Q: The target is a 2Fe-2S ferredoxin from Gammaproteobacteria: MSKIIFLPNKNLIPKKKSFIMTIGKTILDIALKNNIHMQHACEKSCACSTCHCIIRKGYDALSEITEKEDDVLDKAYGVEYYSRLACQAKIINLNTDIEVEIPDVK

The starting design is a 69-residue minibinder: DEARRLLDRLERLAPEDYDWLIRRLARFQREGDDFKMEIAAARFANIARRRGDPELERIAEELVAALEQ

Structure prediction before any mutation:
């Protein structure tokens, strides 16, 4: 069964953690349900970049990025091609595992 | 230059569903922000692939390549 993998982050996730994922849930939904610490200052409203993450595998298994999300990402540090806001990126299929990196913040 | 020619092609060929992406590309080109323009072009390519627009995807990928230099 396909799973979401939160890659190691020295400040938040000392070892990678994997969880079963559900179509329609966001990356943030799964992180919070499973006690993965992600910043989410705007309470999922797509108003800030505190839930910025980088998708290292399975980018296309996530919902299509919108103009609103991309405008918010313009203000993020360390934005990359595969940057998403965890609060906006919904799982749309289970064809592949998804690997998520939470960038170092300050 | 080559990036401007490729953006002009995207503007001519892309349906209205891509207008927000075109606006972002044009803005970053005016600002001279090649890094953000490259990211916006990669976004365009991915969205074109998801929507089944292979010619738009190809042009957007060429734009990414032109900006990586």
């Amino acid at each position: 069964m396909s799973k979401i993998i939160f890659l190691p982050n020295k400040n938040l996730i000392p070892k990678k953690k994997s969880f079963i994922m559900t179509i329609g849930k966001t990356i943030l939904d799964i992180a919070l349900k499973n006690n993965i610490h992600m910043q989410h200052a705007c309470e999922k409203s797509c108003a800030c970049s505190t839930c910025h993450c980088i998708i290292r595998k399975g980018y296309d298994a996530l919902s299509e990025i919108t103009e609103k999300e991309d405008d918010v990402l313009d203000k993020a540090y360390g934005v990359e091609y595969y940057s998403r806001l965890a609060c906006q990126a919904k799982i749309i299929n289970l064809n592949t595992d998804i690997e998520v990196e939470i960038p170092d913040v300050k | 230059d080559e990036a401007r020619r490729l953006l002009d092609r995207l503007e001519r060929l892309a349906p209205e569903d891509y207008d927000w992406l075109i606006r972002r590309l044009a803005r970053f080109q005016r600002e001279g922000d090649d890094f953000k323009m490259e990211i916006a072009a990669a976004r365009f390519a991915n969205i074109a692939r998801r929507r089944g627009d292979p010619e738009l995807e190809r042009i957007a990928e060429e734009l990414v390549a032109a900006l990586e230099q």

How does it sit on the target?

A: Its second and third helices face an acidic surface. Binder arginines pair with target Asp60, Glu64, Glu67, Asp70, Asp71 and Asp74, while binder Ile39 and Ala42 meet the target loop from Val79 to Tyr81. All structures and binding outcomes here are computed, not measured.

Q: How would binding shift with R27P, E38F and R50K?

A: It would likely weaken sharply. Binder Pro27 gives up a salt bridge to target Asp74 and may distort helix 2. Binder Lys50 loses the bridge to target Asp60, while Phe38 settles against target Tyr81. No single mutation can be blamed.

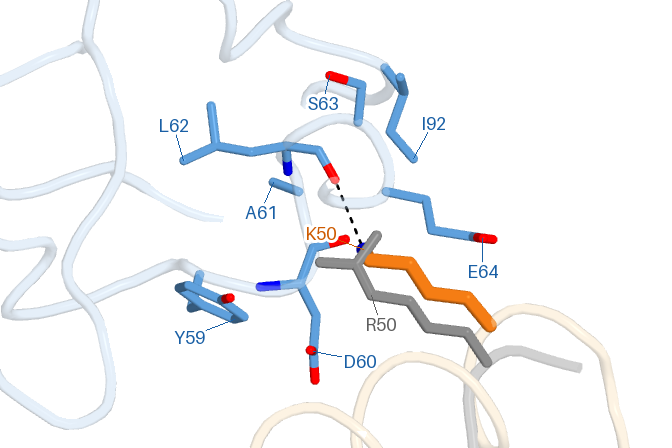
R50K near target Tyr59, Asp60, Leu62 and Glu64, with the old side chain gray, the new orange and target residues blue. The close-ups each come from a single predicted structure, whose polar contacts are dashed; the description keeps to bonds found in a majority of the models.

Q: How would E38Q change engagement with the target?

A: Predicted engagement is about the same. Binder Glu38 only grazes target Tyr81 and glutamine makes no lasting contact, so little seems to be lost.

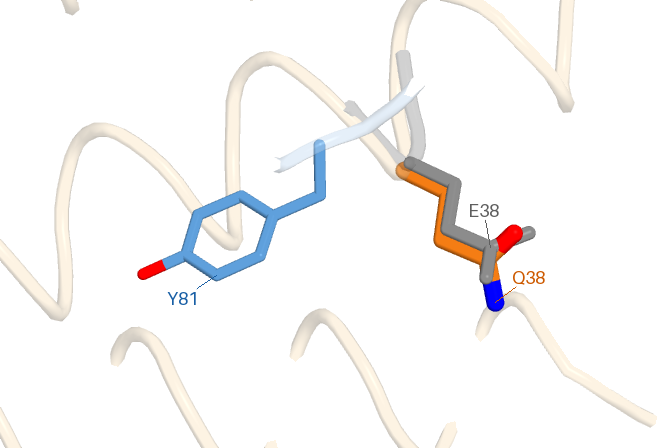
E38Q beside target Tyr81.

Q: Does R43Y make this a better binder?

A: No, a worse one is predicted. Binder Tyr43 still rests against target Ile65 and Asp70 and hydrogen-bonds to the Ser83 backbone. However, arginine's salt bridge to target Asp70 and hydrogen bonds to Tyr59 and the Tyr81 backbone disappear, suggesting that bulk cannot replace its branched, charged tip.

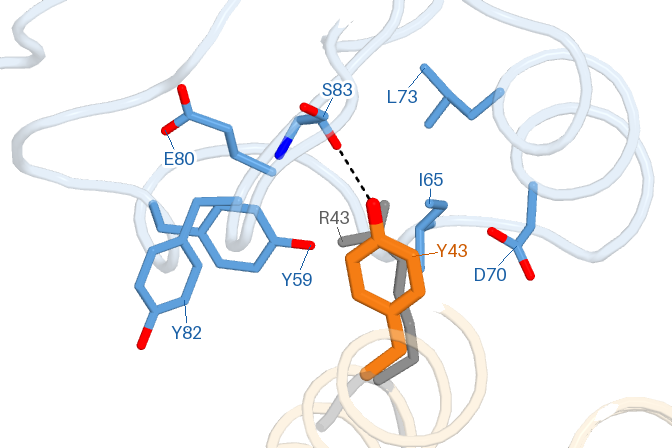
R43Y among target Tyr59, Ile65, Asp70 and Ser83.

Q: Does a variant with W20H, R51Y and E68I retain, exceed or fall short of the current lead's binding?

A: It is predicted to fall far short, with no reliable placement on the target. In the lead, binder Trp20 covers target Thr66, Glu67 and Asp70, and binder Arg51 pairs with target Glu64; binder Glu68 has no stable partner. Shrinking the tryptophan may hurt, but this step doesn't isolate it.

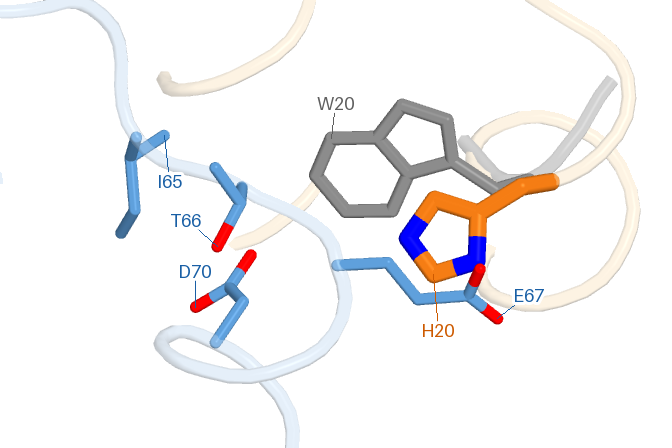
W20H, overlaid on the earlier pose, near target Thr66, Glu67 and Asp70.

Q: What would happen to binding with R24Y?

A: It would probably weaken greatly, and the bound arrangement becomes uncertain. Binder Arg24 bridges target Asp70, Asp71 and Asp74, an acidic cluster that a neutral ring presumably cannot satisfy.

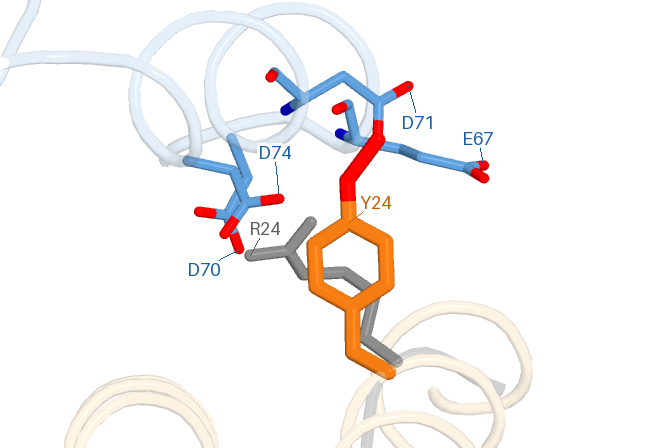
R24Y with target Asp70, Asp71 and Asp74.

Q: How would D17S, R51H and A66V affect engagement?

A: They leave modelled engagement essentially unchanged. Binder positions 17 and 66 have no persistent target contact before or after. Binder His51 replaces the salt bridge to target Glu64 with a hydrogen bond and packing, which may compensate.

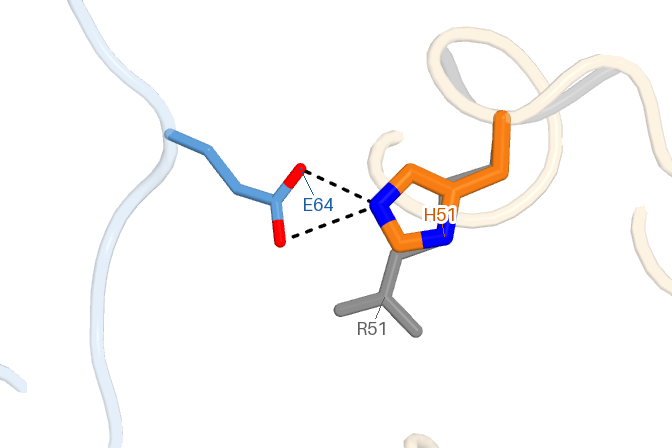
R51H beside target Glu64.

Q: Does R49Y improve the binder?

A: No, it is predicted to be no different. Binder Tyr49 merely brushes target Asp60, where arginine forms a salt bridge, so that bridge appears dispensable.

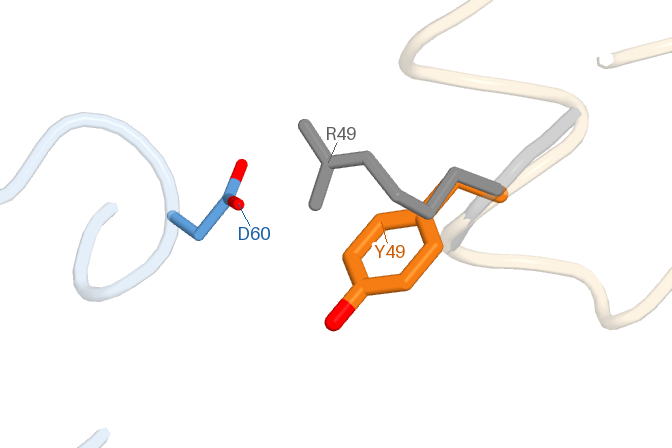
R49Y beside target Asp60.

Q: Does E38W match, beat or trail the current lead?

A: It roughly matches it in predicted binding. Binder Trp38 and Arg43 gain packing against target Tyr81, while binder Asn46 loses its packing against target Tyr59. These changes may cancel.

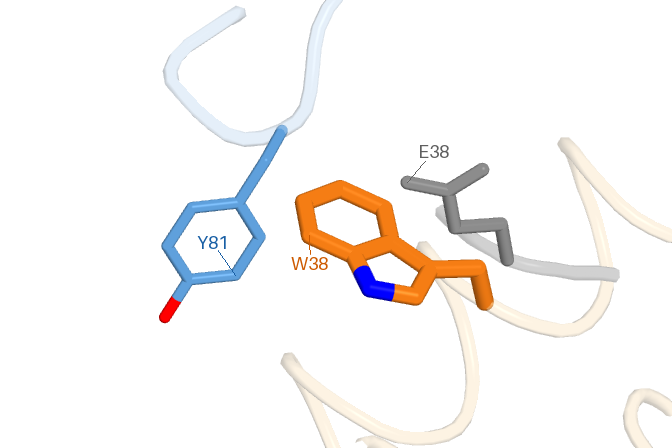
E38W beside target Tyr81.

Q: How would binding shift with W20S, R43M and R51D?

A: It would likely drop steeply, and no dependable complex emerges. The binder loses its large ring at 20 and its positive partners for target Asp70 and Glu64. Binder Asp51 might also repel that glutamate, though the individual effects can't be separated.

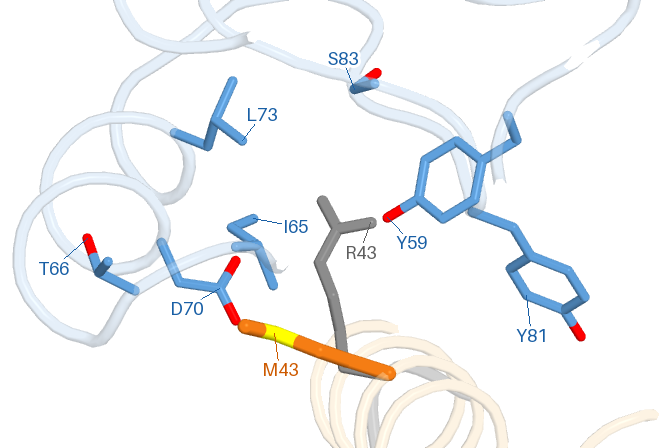
R43M, overlaid on the earlier pose, near target Tyr59, Ile65, Asp70 and Tyr81.

Q: What do R24V, E38D and R50V do to engagement?

A: Computed engagement is far weaker, with the binder's placement unresolved. Valine cannot reproduce binder Arg24's salt bridges, or binder Arg50's bridge to target Asp60 and hydrogen bonds to the Tyr59 and Leu62 backbones. Those losses plausibly outweigh shortening binder Glu38.

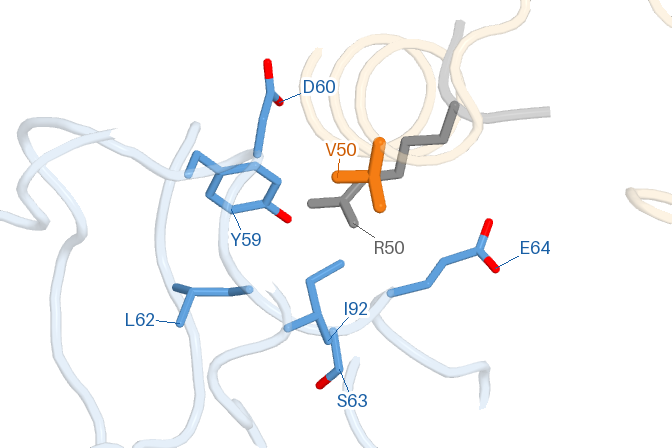
R50V with target Tyr59, Asp60, Leu62 and Glu64.

Q: Is the binder better with R51P?

A: No, it is expected to be much worse, and it finds no convincing fit. Since histidine is tolerated here, losing the salt bridge to target Glu64 seems an insufficient explanation. Proline, lacking a backbone amide hydrogen, probably disturbs helix 3.

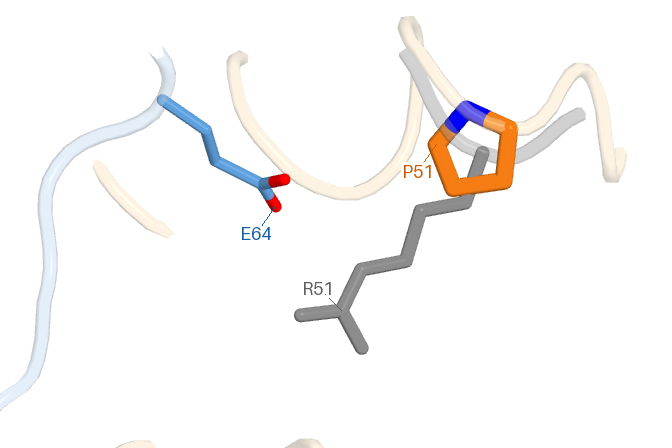
R51P with target Glu64.

Q: Does E38T retain, exceed or fall short of the current lead's binding?

A: It is predicted to retain it. Binder Thr38 contacts target Tyr81 more fully than glutamate does, without evident benefit.

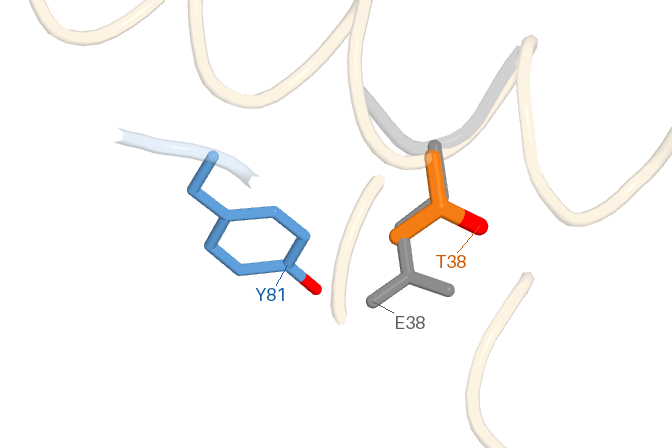
E38T beside target Tyr81.

Q: How would binding respond to R24M?

A: It would probably weaken a great deal. Binder Met24 still touches target Asp70 but forms no salt bridges, and binder Arg43 loses hydrogen bonds to target Tyr59 and Tyr81. New contacts from binder Phe28 and Lys36 to target Asp74 don't compensate. Methionine is long and flexible like arginine, so charge is likely what is missing.

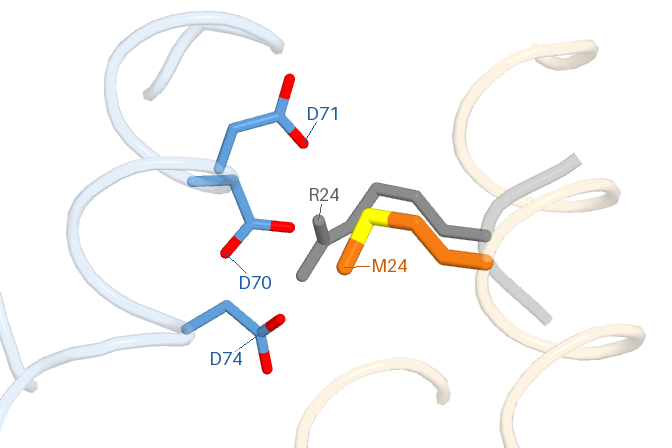
R24M facing target Asp70, Asp71 and Asp74.

Q: How would A42F change engagement?

A: It strengthens predicted engagement, and this variant replaces the starting design as the current lead. Binder Ala42 reaches only target Tyr81, whereas phenylalanine also reaches Tyr82. The added aromatic packing apparently outweighs a lost hydrogen bond between binder Arg43 and target Tyr59.

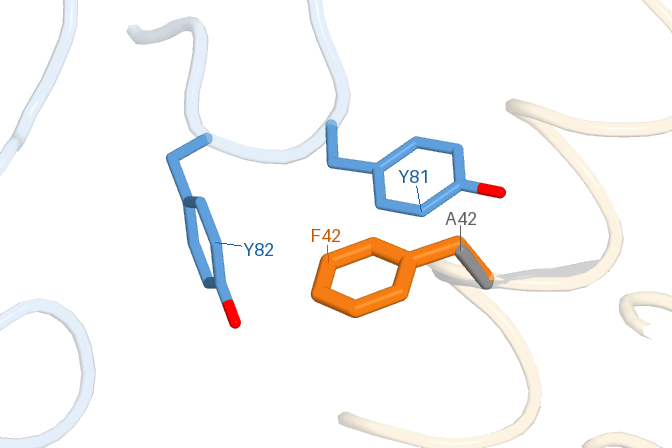
A42F beside target Tyr81 and Tyr82.

Q: Does adding R24K, K36H and N46D make a better binder?

A: Yes, by prediction, and all three join Phe42 in the current lead. Binder Lys24 keeps the bridges to target Asp70, Asp71 and Asp74. Binder His36 nestles against target Asp74 and hydrogen-bonds to its backbone, where the previous lead's lysine makes only glancing contact. Binder Asp46 stays against target Tyr59 but trades a hydrogen bond with Asp60 for possible repulsion.

Elsewhere, binder Phe28, Phe35 and Arg43 gain contacts with target Asp74, Val79 and Tyr59, respectively, while binder Arg27 and Arg50 lose salt bridges. The credit belongs to the combination.

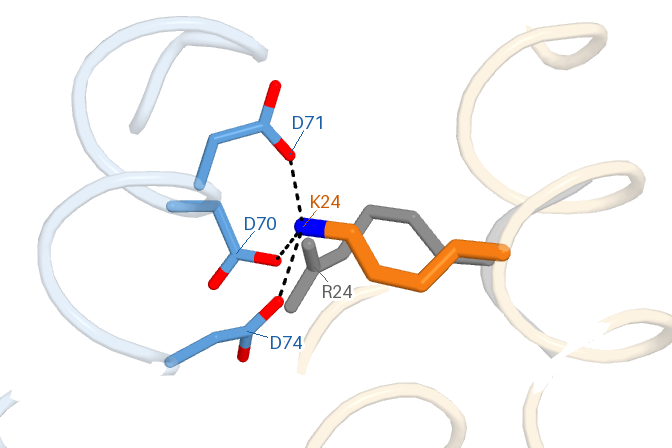
R24K facing target Asp70, Asp71 and Asp74.

Q: Does F42Y equal, surpass or fall short of the current lead?

A: Its modelled binding falls short, so Phe42 stays. Binder Tyr42 keeps the packing against target Tyr81 and Tyr82 and adds a hydrogen bond to the latter. The contacts don't explain the decline.

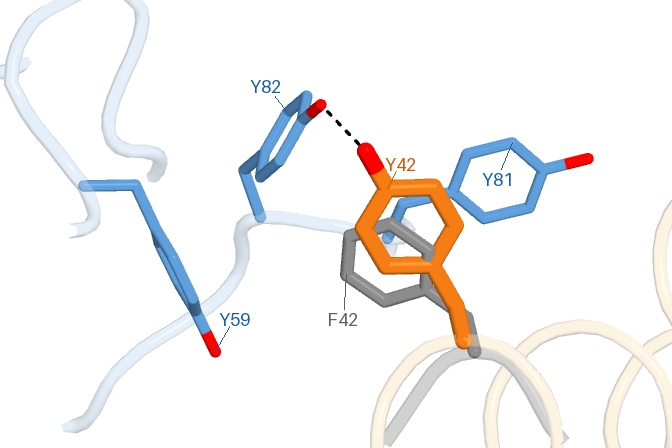
F42Y near target Tyr59, Tyr81 and Tyr82.

Q: Which design is best overall?

A: The one carrying R24K, K36H, A42F and N46D, which has a confidently modelled interface and is predicted to bind far better than the start: DEARRLLDRLERLAPEDYDWLIRKLARFQREGDDFHMEIAAFRFADIARRRGDPELERIAEELVAALEQ

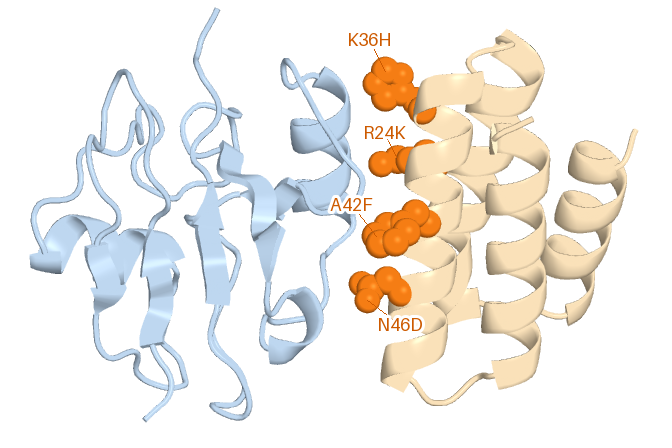
The final complex, with the target pale blue, the binder pale orange and the mutated side chains as orange spheres.

Q: What does this target want from a binder?

A: The predictions favor lysine or arginine at binder position 24, facing target Asp70, Asp71 and Asp74; arginine at 43, linking target Asp70 and nearby backbone; and phenylalanine at 42, against target Tyr81 and Tyr82. Binder Trp20, His36 and Arg50 look worth keeping, though their evidence comes only from combined mutations. Binder position 38 tolerates varied side chains, 49 accepts tyrosine and 51 histidine. The predictions disfavor neutral residues at 24 or 43, tyrosine in place of Phe42, and proline in the contacting helices.